Q: The target is a DUF2799 domain-containing protein from Limnobaculum: MKHMIAILCTLLFISGCSSSPDGILDSSDNSGLPSKWFEIGHYEAITGNGVKDNMVLSEWYGEAEINRTAYLQGFAKGQDELCQPEKIADMARTNQEFPASCNSTPNAEQLKDSWQQLIEK

The starting design is an 83-residue minibinder: SPEDEELERFLYVFQIVQLIFVYLILEAKKYDKKLAKKYKKEYKKTQRKFLRIFIKDFGNHKNSNIILKLIIEDNILVQQFLN

In silico complex, binder last:
């Protein structure tokens, strides 16, 4: 049952992507969509990675031109979504590492202390 | 077009790898929490590599921005489901 649900979630993304590829893939409709650097920043922060320098971003993603402003905006969104006391507590209870993305938040020390008190070695 | 065929093949491989990791992590969770944690770390590394390949090889594709958003949203949903 749980395996079927996970597989169905992944298949729904494939079906949505392939069911109307031109409709989903309207590349001329980039207005209103964040830049790829916003999406990269968001992903890195919410998956617990620290902020990267432009040189590292260029090397990792194979792109010479970095939109630093969009990257940092996306990173901040990911921080806001992840670096909450309840989410950090849940991560500690499930023995997950403290996310490096949360080290640069204003509440980082408080979050890390809460995480350390809850972590089950 | 050949570019569209390469992108479709990339997305197919991406989805197969997603399914393999979901299976491996859910099976490991039944018996060995330490192994499941290791597989979650490998999953995150593998997804970063897929993103790197996508941006490098398909970053100039006419639909790259929307497809990138869909890949990222899928990765986030899978990670939330597996936690």
């Amino acid at each position: 049952m749980k395996h079927m649900i996970a597989i169905l979630c992944t298949l729904l993304f494939i079906s949505g992507c392939s069911s109307s590829p031109d409709g989903i893939l309207d590349s001329s409709d980039n207005s209103g969509l964040p830049s790829k650097w916003f999406e990269i920043g968001h992903y890195e922060a919410i998956t617990g990675n620290g902020v990267k320098d432009n040189m590292v971003l260029s090397e990792w993603y194979g792109e010479a031109e970095i939109n630093r402003t969009a990257y940092l905006q996306g990173f901040a969104k990911g921080q806001d979504e992840l670096c909450q006391p309840e989410k950090i507590a849940d991560m500690a209870r499930t023995n997950q590492e403290f996310p490096a993305s949360c080290n640069s938040t204003p509440n980082a020390e408080q979050l890390k202390d809460s995480w350390q008190q809850l972590i089950e070695k | 077009s050949p570019e569209d065929e390469e992108l479709e093949r990339f997305l197919y491989v991406f989805q197969i790898v997603q399914l393999i990791f979901v299976y491996l992590i859910l099976e490991a969770k039944k018996y060995d929490k330490k192994l499941a944690k290791k597989y979650k770390k490998e999953y995150k590394k593998t997804q970063r590599k897929f993103l790197r390949i996508f941006i490098k090889d398909f970053g100039n594709h006419k639909n790259s921005n929307i497809i990138l958003k869909l890949i990222i949203e899928d990765n986030i949903l899978v990670q939330q489901f597996l936690n």

Where do they meet?

A: The binder's second and third helices lie against a helical surface that includes the target's aromatic Tyr43, Trp60 and Tyr61, nonpolar Ile40 and Ile46, and charged Lys36 and Glu39. Its first helix touches the target's N-terminal stretch. All structures and binding changes here come from computation, not laboratory measurement. Each candidate is compared with the baseline, the best design so far.

Q: Take L19H+R52K+N83Y. The binder's Leu19 touches target Ile7, Arg52 hydrogen-bonds to the Glu59 and Trp60 backbone while resting on Trp60 and Tyr61, and Asn83 grazes Gln96. What happens?

A: Predicted affinity falls. The candidate cannot be placed reliably on the target, so the loss cannot be traced to a particular replacement.

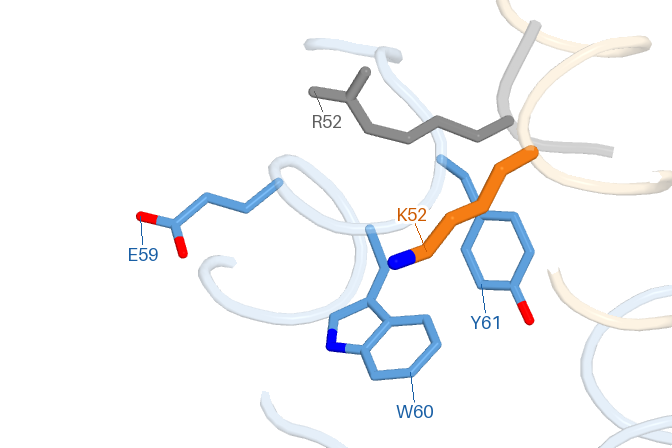
R52K beside Glu59, Trp60 and Tyr61, with the old side chain gray, the new one orange and target residues blue. Each close-up shows one of several predicted models, with close polar atoms joined by dashes; some don't hold up in repeat predictions, and the text doesn't count them.

Q: What about L26I+Q47K+N63P? Leu26 meets target His3, Gln47 brushes Tyr43, and Asn63 lies against Leu25.

A: Computed binding goes down, and the pose is uncertain. Proline may restrict the binder's loop, but its effect is not isolated.

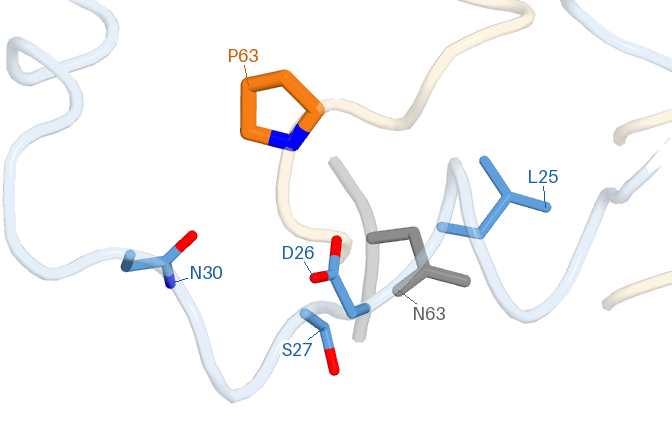
N63P laid onto the earlier pose, near target Leu25, Asp26, Ser27 and Asn30.

Q: And Q15L+N63D+K69L, where the old residues touch target Ile14, Leu25 and Glu39, respectively?

A: It underperforms in silico, with no dependable arrangement to inspect. Removing a positive charge beside Glu39 could contribute.

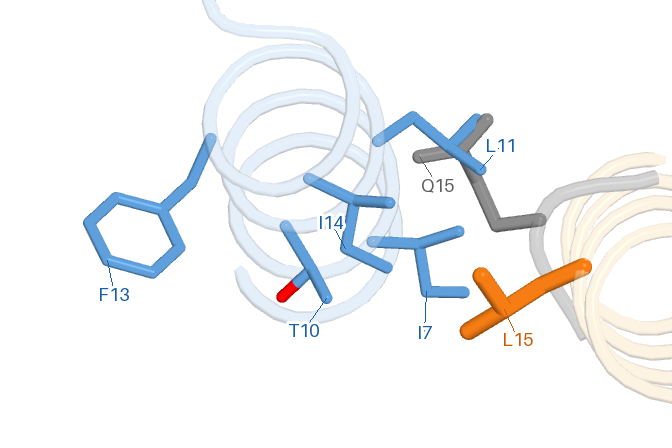
Q15L among target Ile7, Thr10, Leu11, Phe13 and Ile14.

Q: In Q15A+K56D+E73R, only Gln15 has a steady target partner beforehand, Ile14. How does it fare?

A: It is predicted to bind more weakly. Its placement is unresolved, leaving the cause open, and the starting design remains the baseline.

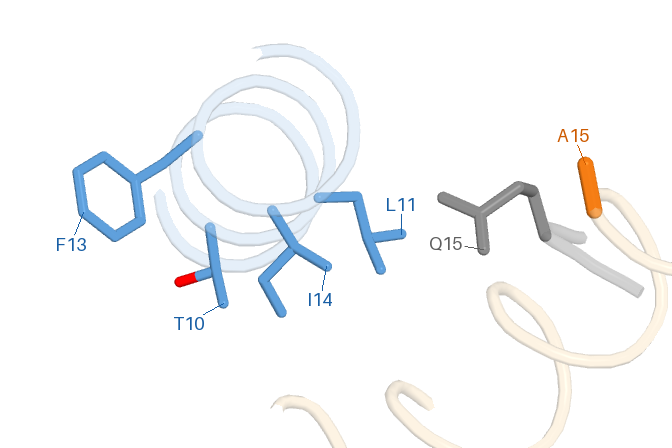
Q15A near target Thr10, Leu11, Phe13 and Ile14.

Q: Leu68, on the binder's third helix, rests against target Lys36 and Glu39. What does L68F do?

A: Predicted affinity rises sharply, and this becomes the baseline. Phe68 keeps both neighbors and reaches Ile40. The binder shifts so that Asn75 and Gln79 hydrogen-bond to target Tyr43 and Ile76 leans on it, while Leu51, Ile55 and Ile72 leave Tyr43, Ile40 and Glu39, respectively. The broader ring probably covers Ile40 and the hydrocarbon stems of the charged residues better than leucine does.

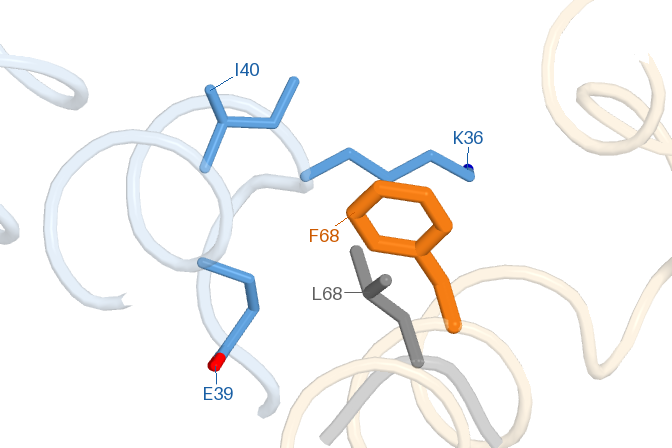
L68F against target Lys36, Glu39 and Ile40.

Q: Consider K62T+S64W+I67L. The backbone of Lys62 hydrogen-bonds to target Asn30, Ser64 bonds to Lys36, and Ile67 has no regular partner.

A: That brings a large predicted loss, with no trustworthy pose. A bulky tryptophan may disrupt the bond to Lys36, though the other replacements could also matter.

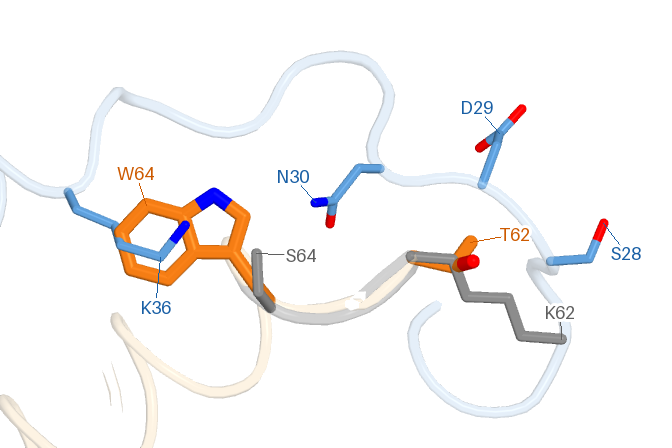
S64W and K62T laid onto the earlier pose, near target Ser28, Asp29, Asn30 and Lys36.

Q: How about L11W+S64Q+N65L? Leu11 makes no lasting target contact, Ser64 and Asn65 both hydrogen-bond to Lys36, and Asn65 also touches Asn30 and Leu33.

A: Computed binding goes down steeply, and the geometry is again uncertain. Like the previous candidate, it replaces Ser64, hinting that small polar groups suit the area around target Lys36. Neither tests that alone.

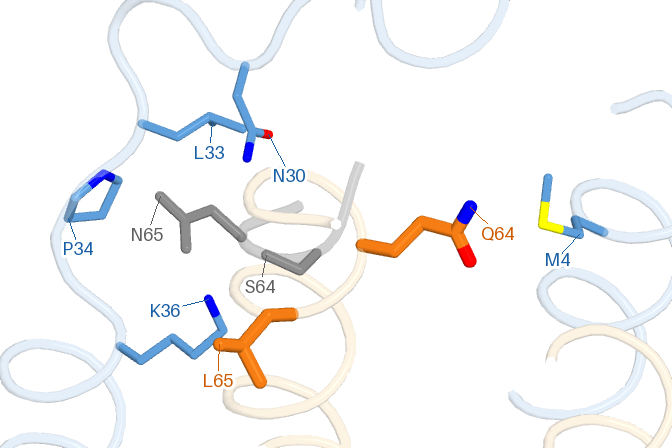
N65L and S64Q laid onto the earlier pose, near target Met4, Asn30, Leu33, Pro34 and Lys36.

Q: Leu7, in the binder's first helix, has no consistent contact with the target. Does L7R matter?

A: Predicted affinity falls. Arg7 finds no partner either, but the binder moves. Leu51 regains target Tyr43 while Ile76 loses it, and the bonds from Arg52 to the Glu59 backbone and from Ser64 to Lys36 disappear. The effect seems indirect, and local contacts do not explain it.

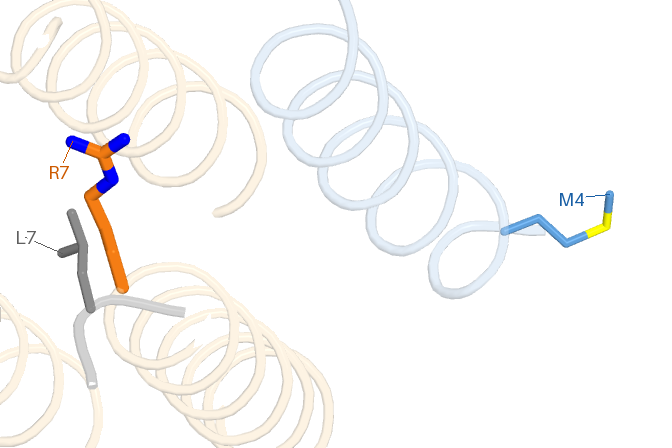
L7R near target Met4.

Q: Arg48, on the second helix, lies against target Trp60. What follows from R48T?

A: The candidate underperforms in silico. Thr48 touches both Trp60 and Tyr61, and in the shifted pose Leu51 reaches Tyr43 while Asn75 loses its bond there. Arginine's long chain and flat, charged tip may suit the tryptophan ring better than a short, branched side chain.

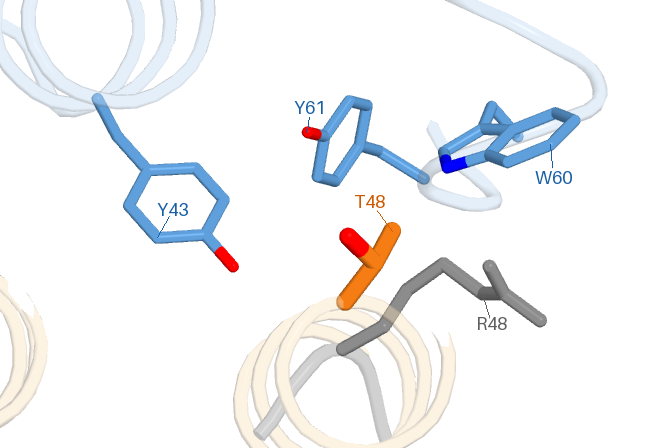
R48T beside target Tyr43, Trp60 and Tyr61.

Q: What of K62T alone, at the loop position whose backbone bonds to target Asn30?

A: Computed binding is about the same, so the baseline stays. Thr62 has no stable partner, and a shift brings Leu51 to target Tyr43 and takes Asn65 off Leu33. The Asn30 bond looks dispensable, which points to S64W, I67L or the combination as the source of the earlier predicted loss.

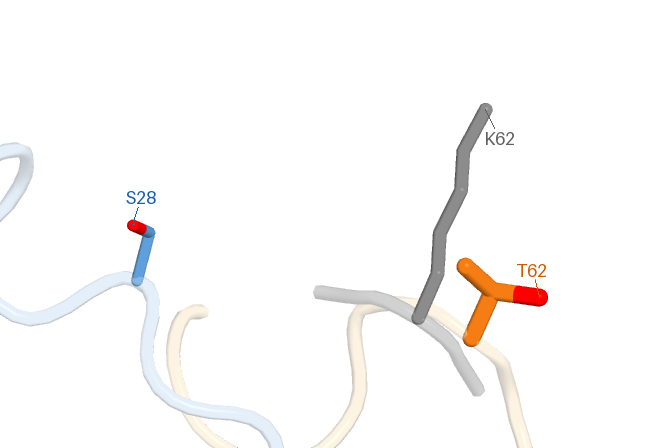
K62T near target Ser28.

Q: Ile72, on the third helix, touches target Tyr43. How does I72V compare?

A: It is predicted to bind more tightly and is carried forward alongside L68F. Val72 still touches Tyr43, whose hydrogen bond with binder Asn75 gives way to one with Gln47. Trimming a carbon may let the helices settle more comfortably around that ring.

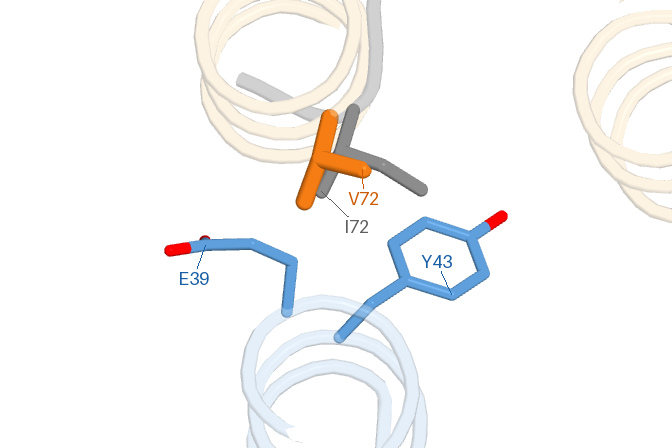
I72V beside target Glu39 and Tyr43.

Q: Take R48M+L51F+F68H. Arg48 contacts target Trp60, Leu51 meets Tyr43 and Tyr61, and Phe68 covers Lys36, Glu39 and Ile40.

A: The result is a predicted loss. The binder adopts a different pose: Met48 meets target Lys36, Ile40 and Glu63, Phe51 retains only Tyr61, and His68 sits among Tyr43, Trp60 and Tyr61, hydrogen-bonding to the last. Giving up Phe68's nonpolar fit may contribute, but the replacements cannot be separated.

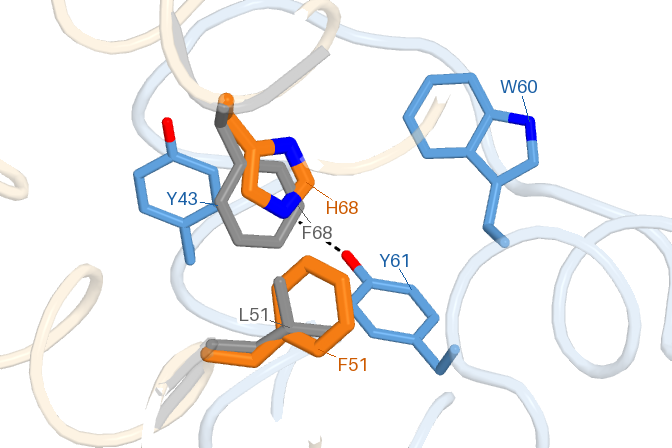
F68H and L51F with the old binder laid onto the new pose, near target Tyr43, Trp60 and Tyr61.

Q: Leu70 is on the third helix but has no steady target partner. What does L70H give?

A: Computed binding goes down. His70 only skims target Ile24. As the pose shifts, Ile55 reaches Glu63, and Tyr43's hydrogen bond passes from binder Gln47 back to Asn75. Leucine may help support the binder's own helices, though the contacts do not settle this.

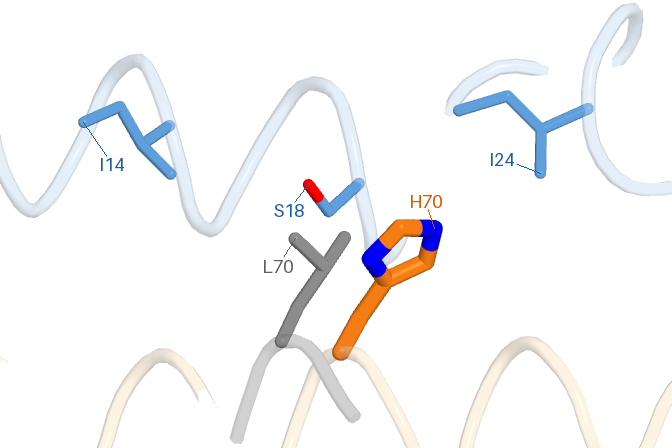
L70H near target Ile14, Ser18 and Ile24.

Q: And R52K by itself? Arg52 now bonds to the backbone of target Glu59 and rests on Tyr61 and Gly62.

A: Predicted affinity is essentially unchanged, and arginine stays. Lysine reproduces those contacts, so either long, positive donor seems adequate. R52K may therefore not explain the first candidate's result, although that had a different baseline.

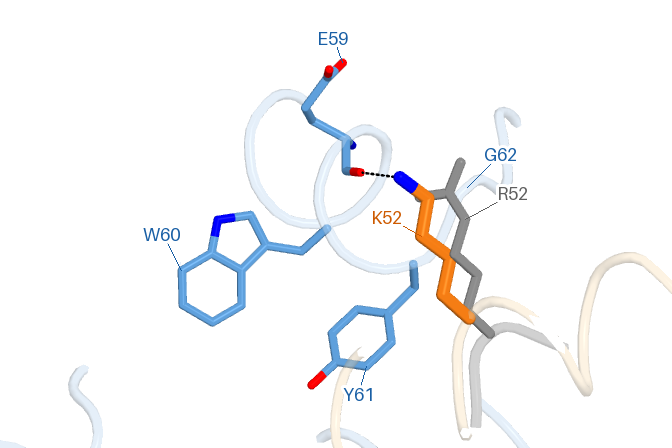
R52K beside target Glu59, Trp60, Tyr61 and Gly62.

Q: Lys69 lies against target Glu39. What happens with K69Y?

A: The candidate is predicted to bind far more weakly. Tyr69 touches target Leu33, Pro34 and Glu39, and Ile76 reaches His42, but the bonds from Gln47 to Tyr43 and from Asn83 to Gln96 go. The binder's Glu73 also ends up close to Glu39. Lysine probably offsets the negative charge here, which extra aromatic contact cannot do.

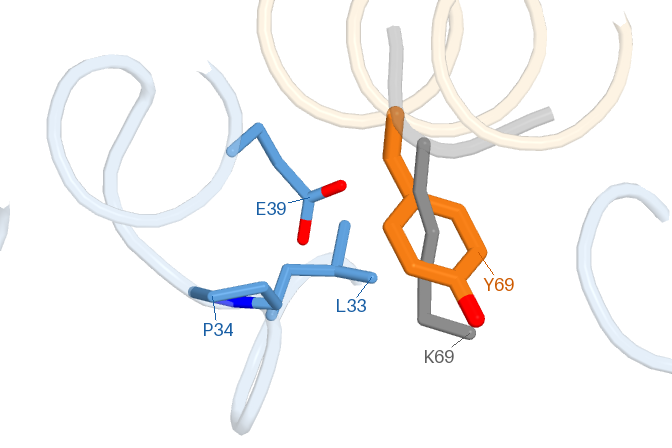
K69Y against target Leu33, Pro34 and Glu39.

Q: How does I66L+V78W+Q79H do? Ile66 grazes target Leu33, Val78 has no regular partner, and Gln79 bonds to Tyr43 and touches Thr47.

A: It outperforms in silico and becomes the baseline. Neither Leu66 nor Trp78 holds a target contact, while His79 keeps only Thr47. The binder shifts, letting Lys44 hydrogen-bond to target Asn49 and the Thr47 backbone and bringing Gln15 to Leu8. Val72 leaves Tyr43, and Asn83 loses a bond to Gln96. The new Lys44 bonds may explain the predicted gain, but no single replacement can be credited.

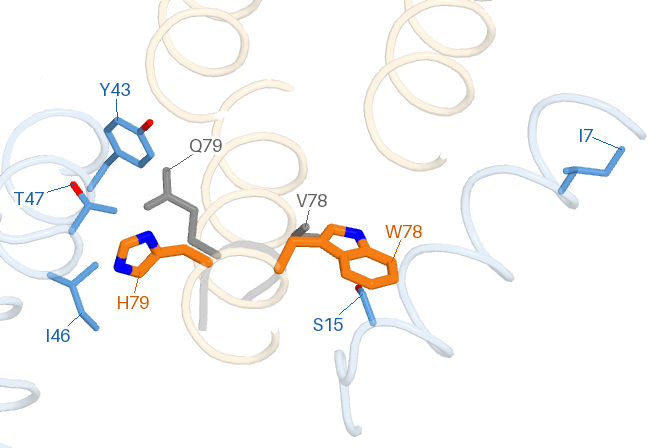
Q79H and V78W with target Ile7, Ser15, Tyr43, Ile46 and Thr47.

Q: Leu19, in the first helix, no longer has a consistent target contact. What about L19V?

A: Computed binding holds roughly level, and leucine stays. Val19 has no partner either, and a shift takes Gln15 off target Leu8, suggesting that this contact contributes little.

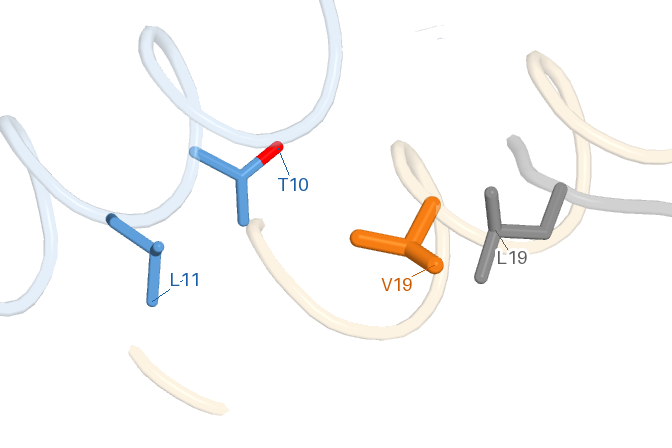
L19V near target Thr10 and Leu11.

Q: Which design is best overall?

A: The one carrying I66L+L68F+I72V+V78W+Q79H. It is predicted to bind far more tightly than the start, with a confidently modelled interface.

Its sequence is: SPEDEELERFLYVFQIVQLIFVYLILEAKKYDKKLAKKYKKEYKKTQRKFLRIFIKDFGNHKNSNLIFKLIVEDNILWHQFLN

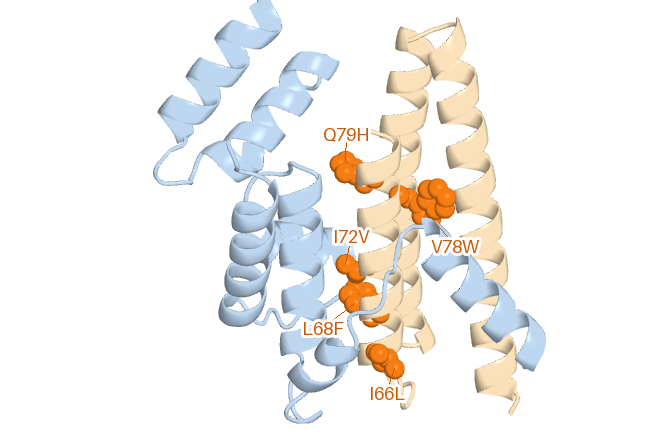
The final complex, with the target pale blue, the binder pale orange and side chains that differ from the start as orange spheres.

Q: What does this target want from a binder?

A: The predictions favor an interface carried by the second and third helices. The clearest preferences are phenylalanine at binder position 68, over target Lys36, Glu39 and Ile40, a compact valine at 72, and a positive lysine at 69 beside Glu39.

The target's aromatic patch appears to suit arginine at 48 against Trp60, and either arginine or lysine at 52 to bond to the nearby backbone. Nonpolar Leu51 and Ile55 cover Tyr61, and Leu51 and Ile76 meet Tyr43, though these binder residues are not tested singly.

Hydrogen bonds surround this core: binder Ser64 and Asn65 to Lys36, Gln47 to Tyr43, and Lys44 to Asn49 and the Thr47 backbone. His79, against Thr47, is supported only in combination with Leu66 and Trp78.

The predictions argue against tyrosine at 69, threonine at 48 and, less certainly, bulkier residues at 64. They also disfavor trading Leu7 for arginine or Leu70 for histidine, even though neither leucine steadily touches the target. Positions 19 and 62 tolerate valine and threonine without a predicted gain.